Fitting a nanobody to a bS18 acetyltransferase

How can one binder satisfy a surface that mixes greasy side chains with charges of both signs? This site on the Gallaecimonas [ribosomal protein bS18]-alanine N-acetyltransferase spreads such groups across strands, loops and helices. Covering nonpolar surface is generally favorable, but stripping water from a charge is costly unless a partner replaces it.

Target sequence: MTFSTASPADLPALQFIESHQDYPWSETQLASCFGEGYRVRLLWQDNLTVGFSICQRVLDESTLFNICVLPACRGLGFGKLLMDDLIVEARAAGDSAIFLEVRASNSEAIGLYRRMGFEEVGRRKGYYPTVSTREDALVMRFSLDKV

Starting nanobody (VHH): QVQLQESGGGLVQAGGSLRLSCAASGSLDDLNRFGWYRQAPGKEREFVAGIDWEGRTRYADSVKGRFTISRDNAKNTVYLQMNSLKPEDTAVYYCAVRLIVFGGSRPSGIALKAYWGQGTQVTVSS

Here is the predicted structure of the unmutated complex.
Amino acid sequence: MTFSTASPADLPALQFIESHQDYPWSETQLASCFGEGYRVRLLWQDNLTVGFSICQRVLDESTLFNICVLPACRGLGFGKLLMDDLIVEARAAGDSAIFLEVRASNSEAIGLYRRMGFEEVGRRKGYYPTVSTREDALVMRFSLDKV
Amino acid sequence: QVQLQESGGGLVQAGGSLRLSCAASGSLDDLNRFGWYRQAPGKEREFVAGIDWEGRTRYADSVKGRFTISRDNAKNTVYLQMNSLKPEDTAVYYCAVRLIVFGGSRPSGIALKAYWGQGTQVTVSS
Repeated sequence: MTFSTASPADLPALQFIESHQDYPWSETQLASCFGEGYRVRLLWQDNLTVGFSICQRVLDESTLFNICVLPACRGLGFGKLLMDDLIVEARAAGDSAIFLEVRASNSEAIGLYRRMGFEEVGRRKGYYPTVSTREDALVMRFSLDKV
Repeated sequence: QVQLQESGGGLVQAGGSLRLSCAASGSLDDLNRFGWYRQAPGKEREFVAGIDWEGRTRYADSVKGRFTISRDNAKNTVYLQMNSLKPEDTAVYYCAVRLIVFGGSRPSGIALKAYWGQGTQVTVSS
């Protein structure tokens, strides 16, 4: 398993992996993540891209915007590898915290984030649209202040 | 959409004290994180002190024990009490706030935004 930092040339790989999500980002949304402070990481198994993460740093804080693993590769700990890569880089860069947002119904992702040390710090009622209604978003924080 | 106004800078003798204020106006979220930064001539801007929405603080090593950051949530104002000032504390002091912004065109919809004040000069003479 290896990591690489993506460039705009990697958009087709990002779009392919993202297309398997329930609420996929558009190509335009993915393309917008190569500006100031962004870090897009690809996870490789041999010559195959199996997942990615998208985050942005502002001052001494990072936000995880998207994390995605191919369906055939889920349940193999690759989500944790992508999260570990983010945390290692954030600590090395001197970040004070990492933030993320997650659908309240995504119990699997929330469980992973809690096991890794993220804590809920906010909730936005009705933030995510669904087919017929709206769903809450949880905001979670990983604190790097205490070593 | 957020404006920060610093005040309280000035000239002070070494060993003296100053208190800086940062008044915020505009749309603040509940998860705001304020910070003080400083920039001496010919140097890069550096972190001084930070305070989150729960009142948790952190300090640069160079100011620990001498500076205290605090906040008054009712006034949306953050303070930096600077004691035992040294000539090396001479700089322009900037207030910044980091917000979590909700909404937009992306599926997740959050972003981190930073807003800066104009700065206030602190000069410590020997």

Numbering runs sequentially along each chain and follows no antibody scheme. All structures and binding outcomes here are computational estimates, and none has been measured. Each round makes substitutions in the nanobody and is compared with the best design so far, called the parent sequence.

1. What happens when CDR3 receives p.Pro107Ser and p.Leu112Arg together? Predicted binding is stronger, and this becomes the parent sequence. Ser107 gives up proline's contacts with target Trp25 and Gln29. Leu112 lies against the target's Val58 and Glu61 to Thr63, whereas Arg112 touches Thr63 and Phe65, forms a salt bridge with Glu101 and hydrogen-bonds to Gln56 through its backbone. The new charge pair plausibly helps, but the whole pose shifts, and neither substitution can take sole credit.

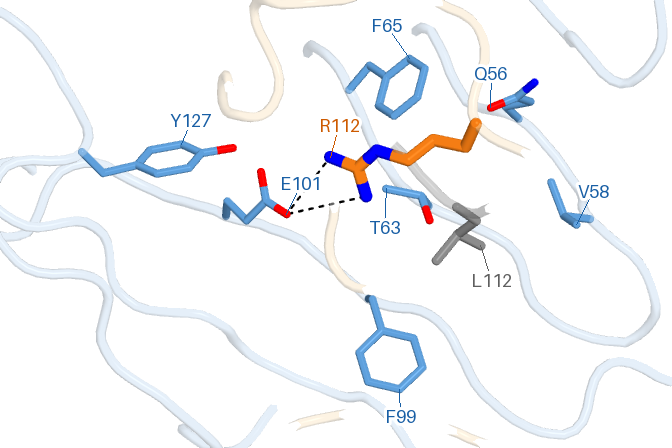
The p.Leu112Arg site near target Gln56, Thr63, Phe65 and Glu101, with the old side chain gray, the new one orange and target residues blue. In every panel, a dashed line is a polar contact in that particular model; a bond that most other predictions lack is treated as absent in the text.

2. How does an acid fare in CDR3, with p.Ile100Glu? It is predicted to weaken binding and is dropped. Ile100 rests against target Val139, while Glu100 loses that contact and sits near target Glu101. Trading a nonpolar contact for repulsion between acids probably explains the decline.

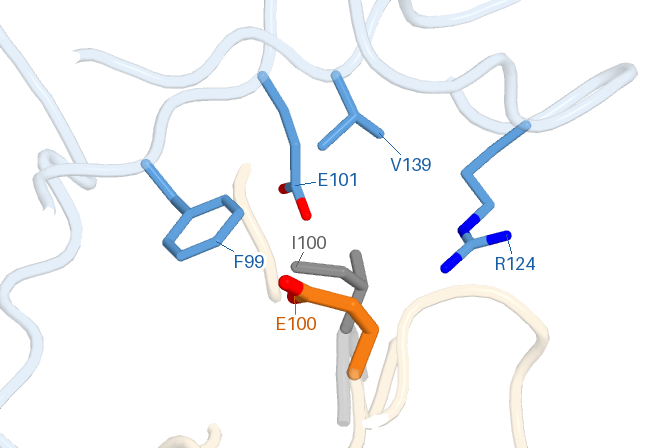
The p.Ile100Glu site with target Phe99, Glu101, Arg124 and Val139.

3. What follows from removing a CDR3 charge with p.Arg98Ile? Predicted binding is far weaker, so arginine stays. Arg98 lies along target Leu59 and Glu61 and forms salt bridges with Asp60 and Glu61. Isoleucine keeps only the Leu59 contact. Although the binder's Arg112 now pairs with Glu61, this acidic patch appears to need a positive partner at 98.

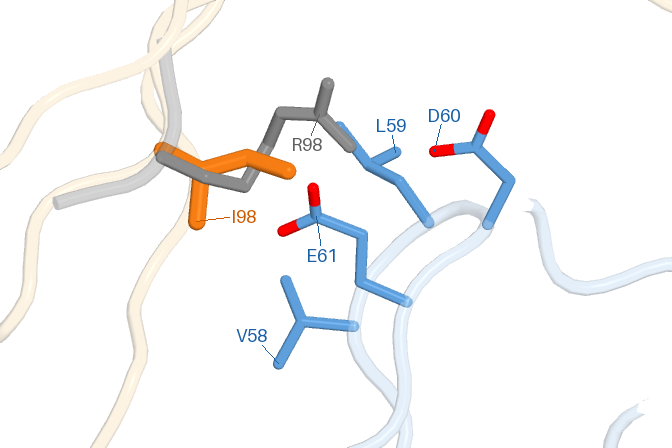
The p.Arg98Ile site with target Val58, Leu59, Asp60 and Glu61.

4. Does trimming CDR3 with p.Ser108Gly matter? Predicted binding is essentially unchanged, and the parent sequence is kept. Serine and glycine both merely graze target Gln29, which suggests that the hydroxyl contributes little to the interface.

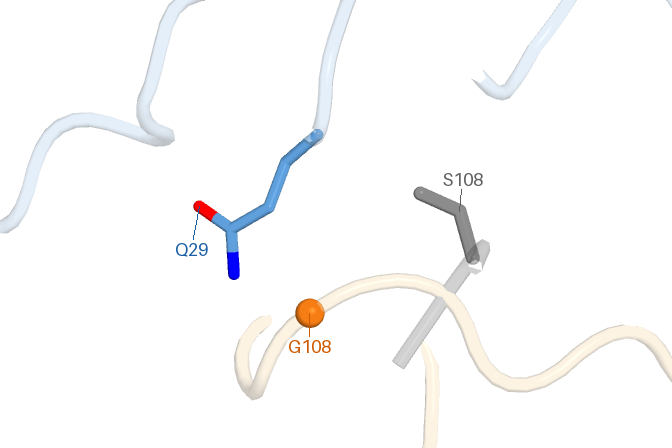
The p.Ser108Gly site beside target Gln29, with the old binder laid onto the new pose.

5. What does p.Leu31Lys do in CDR1? It is predicted to impair binding and is set aside. Leu31 nestles against target Val121 and Val139, but lysine only brushes Val121. A charged tip is probably a poor match for these valines. The binder's Arg106 also loses contact with target Trp25.

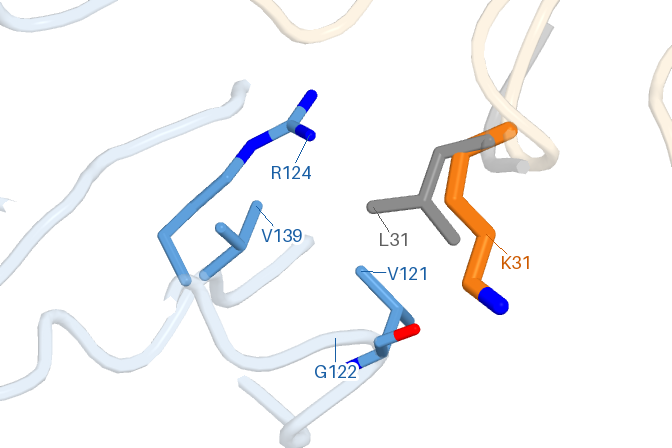
The p.Leu31Lys site with target Val121, Gly122, Arg124 and Val139.

6. How does CDR2 respond to p.Trp53Ser? The substitution is predicted to be severely damaging, so tryptophan remains. Its broad ring covers target Phe99, Val121 and Arg141, offering a surface suited to both nonpolar groups and arginine. Serine makes no lasting contact. With no other contacts changing, the lost ring is the likely cause.

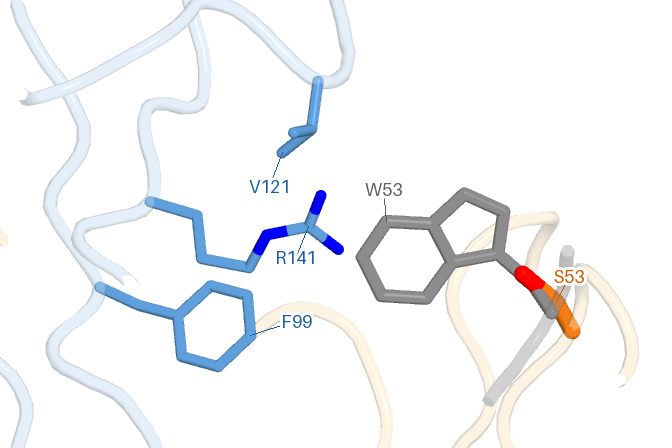
The p.Trp53Ser site with target Phe99, Val121 and Arg141.

7. What comes of pairing p.Arg33Asn in CDR1 with p.Ala111Phe in CDR3? Predicted binding is much weaker, and both are discarded. In the parent sequence, Arg33 pairs with target Glu61 and leans on Phe99, while Ala111 skims Tyr38 and Gln56. The variant cannot be placed reliably on the target, so a lost salt bridge and crowding by the new ring are only possible explanations.

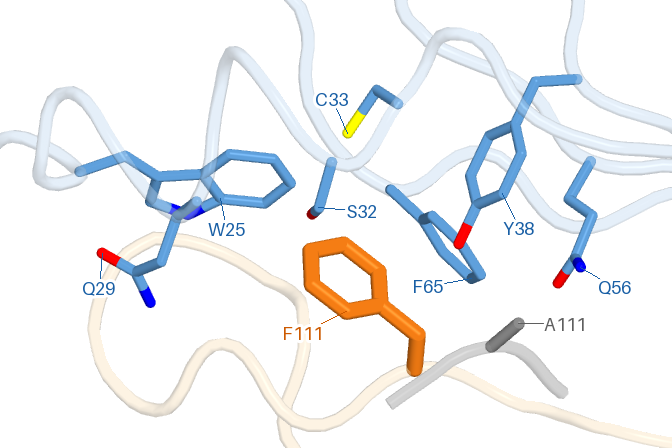
The p.Ala111Phe site with target residues including Tyr38, Gln56 and Phe65.

8. What is the effect of p.Val101Pro in CDR3? It is predicted to improve binding, giving a new parent sequence. Either residue only grazes target Tyr127, so direct contacts do not explain the gain. Proline restricts the backbone and may favor a useful loop shape. Elsewhere, binder Arg56 gains a salt bridge with target Glu119, and binder Arg106 leaves target Trp25.

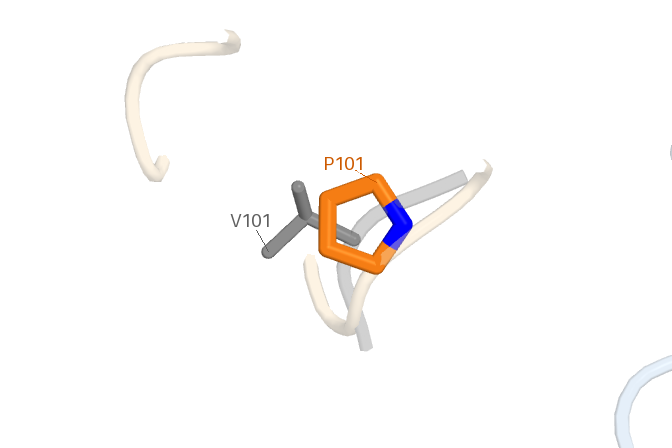
The p.Val101Pro site, with no target residue close enough to be drawn.

9. How does p.Leu31Lys behave in this newer parent sequence? It is predicted to weaken binding sharply and is again rejected. Leucine here touches target Arg124 as well as Val121 and Val139, while lysine scarcely reaches Val121. The salt bridges from binder Asp30 to target Arg124 and binder Arg56 to target Glu119 also vanish. Both lysine results point to a preference for a nonpolar residue.

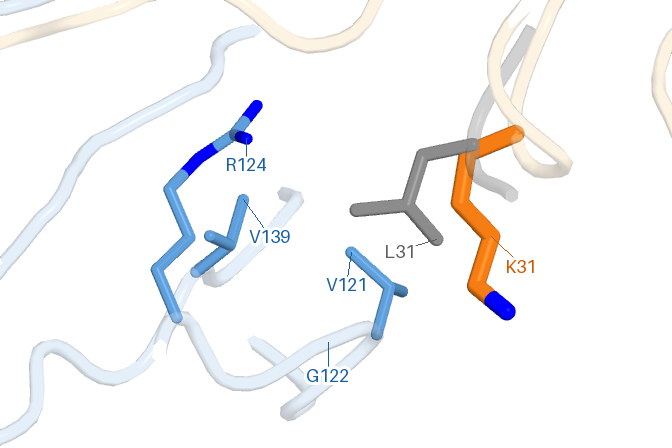
The p.Leu31Lys site in the newer parent sequence, with target Val121, Arg124 and Val139.

10. What if p.Asp29Ser in CDR1 accompanies p.Arg112Leu in CDR3? Predicted binding is weaker, and neither is kept. Ser29 loses aspartate's salt bridge to target Arg124, and the binder's Asp30 lets go of that arginine too. Leu112 retains the backbone hydrogen bond to target Gln56 and touches Thr63 and Phe65, but cannot pair with Glu101. Lost charge pairing at either position could be responsible.

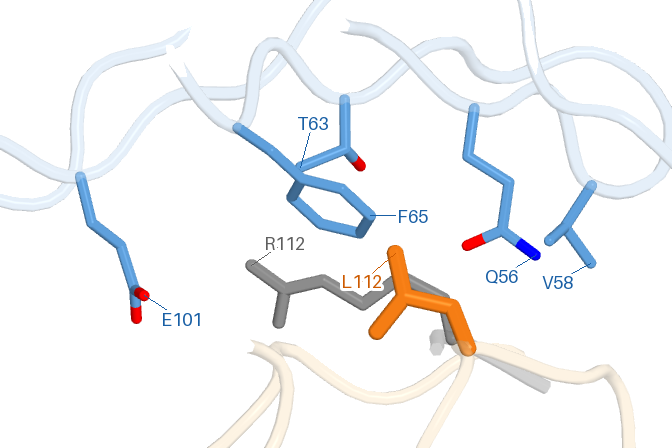
The p.Arg112Leu site with target Gln56, Thr63, Phe65 and Glu101.

11. Does exchanging a CDR3 ring through p.Phe102Val make a difference? The substitution is predicted to be tolerated, with no clear gain, so phenylalanine stays. In this parent sequence Phe102 only skims target Tyr127, and valine lightly touches Arg124 and Tyr127. A ring so loosely engaged apparently has little to lose.

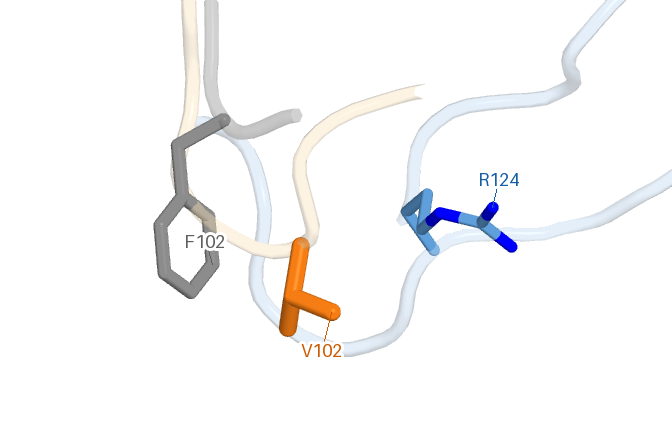
The p.Phe102Val site near target Arg124, with the old binder laid onto the new pose.

12. How do p.Glu54Trp in CDR2 and p.Ala114Met in CDR3 fare together? They are predicted to impair binding greatly and are not carried forward. Glu54 normally forms a salt bridge with target Arg141, and Ala114 sits against target Leu59. No dependable bound arrangement emerges for the variant. Removing the acid could hurt, as could adding bulk at either position.

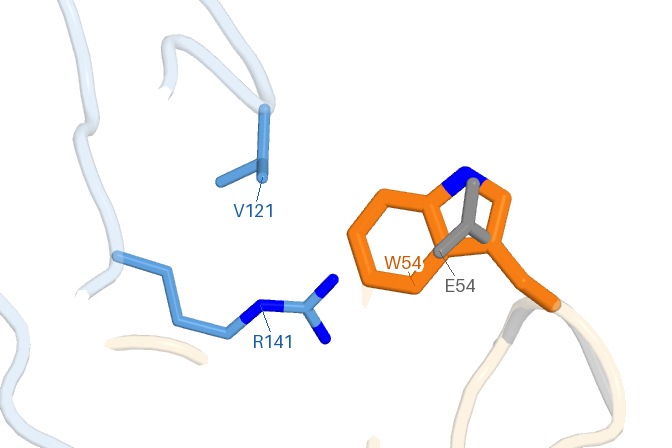
The p.Glu54Trp site near target Val121 and Arg141, with the variant laid onto the earlier design's pose.

13. What does an aromatic side chain bring to CDR3 in p.Arg112Tyr? Predicted binding is far weaker, so Arg112 is retained. Tyrosine touches target Val58 but gives up the contacts with Gln56, Phe65 and Glu101, and the salt bridges of binder Asp30 and Arg56 disappear. This lone substitution, alongside rounds 1 and 10, suggests that the position suits a flexible, positive side chain able to reach target Glu101.

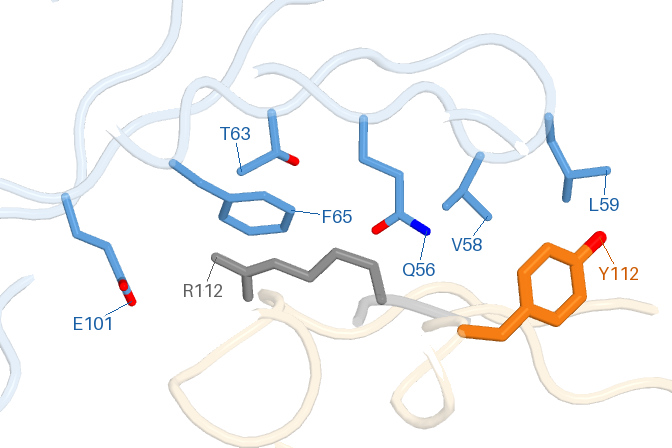
The p.Arg112Tyr site with target Gln56, Val58, Phe65 and Glu101.

14. What results from p.Asp30Arg in CDR1 plus p.Ser105Val in CDR3? The pair is predicted to weaken binding and is dropped. Arg30 swaps a salt bridge with target Arg124 for a hydrogen bond to the Val121 backbone. Unlike the unengaged serine, Val105 touches target Leu64 and Leu100 and makes backbone hydrogen bonds with Glu101 and Tyr128. Binder Ile100, however, loses target Phe99. The charge reversal may outweigh the added contacts, or the new loop arrangement may itself be costly.

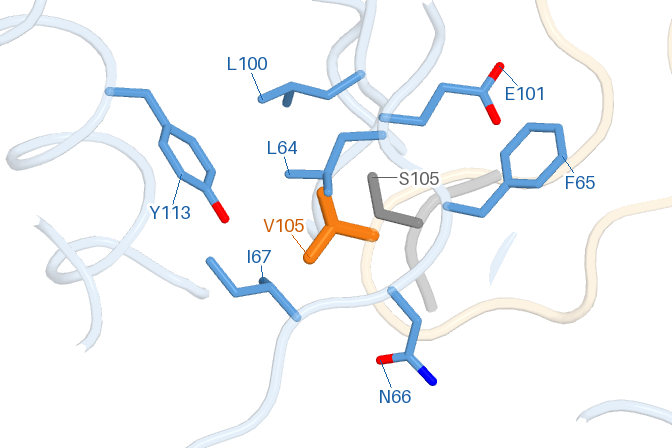
The p.Ser105Val site with target residues including Leu64, Leu100 and Glu101.

15. How does the design respond to p.Arg58Lys in CDR2 with p.Arg98Met in CDR3? Predicted binding is much weaker, and both arginines stay. Lys58 preserves the salt bridges to target Asp60 and Asp145. Met98 lies against target Val58, Leu59 and Glu61 but forfeits arginine's pairing with Asp60 and Glu61. Round 3 makes position 98 the likelier culprit, although contacts also rearrange elsewhere and lysine is not tested alone.

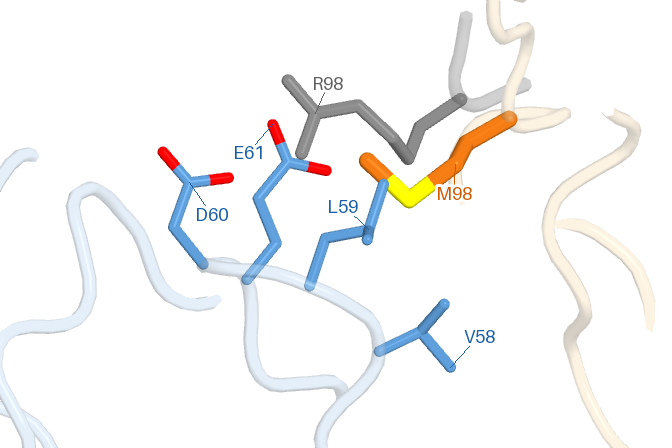
The p.Arg98Met site with target Val58, Leu59, Asp60 and Glu61.

16. What does adding an acid to CDR3 with p.Ala111Asp do? Predicted binding is about the same, so the parent sequence stands. Alanine lightly touches target Tyr38, Gln56 and Phe65, whereas aspartate rests against Tyr38 and hydrogen-bonds to it. That bond may only repay the cost of shedding water, or be offset by the loss of binder Arg56's salt bridge to target Glu119.

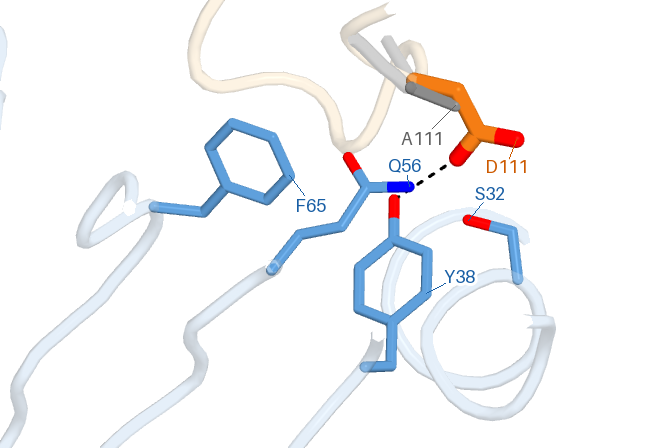
The p.Ala111Asp site with target Ser32, Tyr38, Gln56 and Phe65.

17. What happens with p.Arg56Ser in CDR2 and p.Gly109Tyr in CDR3? Together they are predicted to strengthen binding, and both are kept. Ser56 has no stable contact, losing a salt bridge to target Glu119 but also escaping repulsion from Arg141. Gly109 offers only a backbone hydrogen bond to target Tyr38. Tyrosine instead fits its ring against Trp25, Cys33, Tyr38 and Phe65 and hydrogen-bonds to Ser32. Filling this aromatic pocket is an appealing explanation, though the two effects cannot be separated.

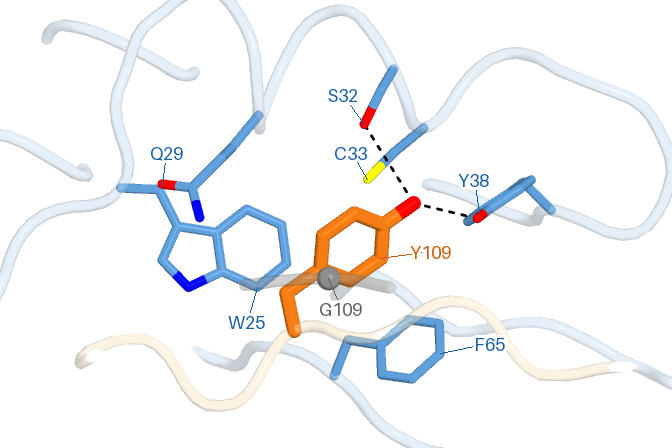
The p.Gly109Tyr site with target Trp25, Ser32, Cys33, Tyr38 and Phe65.

The best design overall comes from round 17 and carries p.Arg56Ser, p.Val101Pro, p.Pro107Ser, p.Gly109Tyr and p.Leu112Arg. Its interface is modelled with confidence, and its predicted binding is far stronger than that of the starting nanobody.

Final sequence: QVQLQESGGGLVQAGGSLRLSCAASGSLDDLNRFGWYRQAPGKEREFVAGIDWEGSTRYADSVKGRFTISRDNAKNTVYLQMNSLKPEDTAVYYCAVRLIPFGGSRSSYIARKAYWGQGTQVTVSS

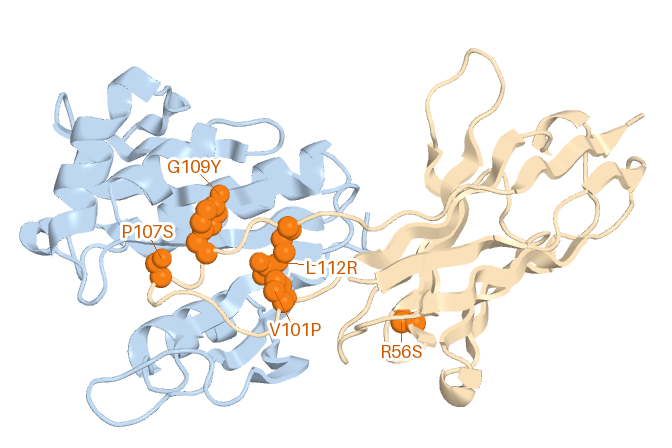
The whole final complex, with the target pale blue, the binder pale orange and side chains that differ from the start shown as orange spheres.

What, then, does this target want? The predictions favor nonpolar cover for its Phe99, Val121 and Val139, supplied by the binder's large Trp53 ring and aliphatic Leu31 and Ile100. They also favor matched charges, above all binder Arg98 against target Asp60 and Glu61, and binder Arg112 against target Glu101. The best model adds Arg33 and Arg58 on the binder facing the same Asp60 and Glu61 patch, with binder Asp29 and Asp30 facing target Arg124 and binder Asp52 and Glu54 facing target Arg141, though none of these is tested alone.

In CDR3, the predictions favor proline at 101 and, in combination with Ser56, a tyrosine at 109 to fill the pocket around target Trp25, Tyr38 and Phe65. Binder positions 102, 108 and 111 accept the single substitutions tried. The predictions argue against lysine at 31, an acid at 100, a small residue at 53, and neutral replacements for the arginines at 98 and 112.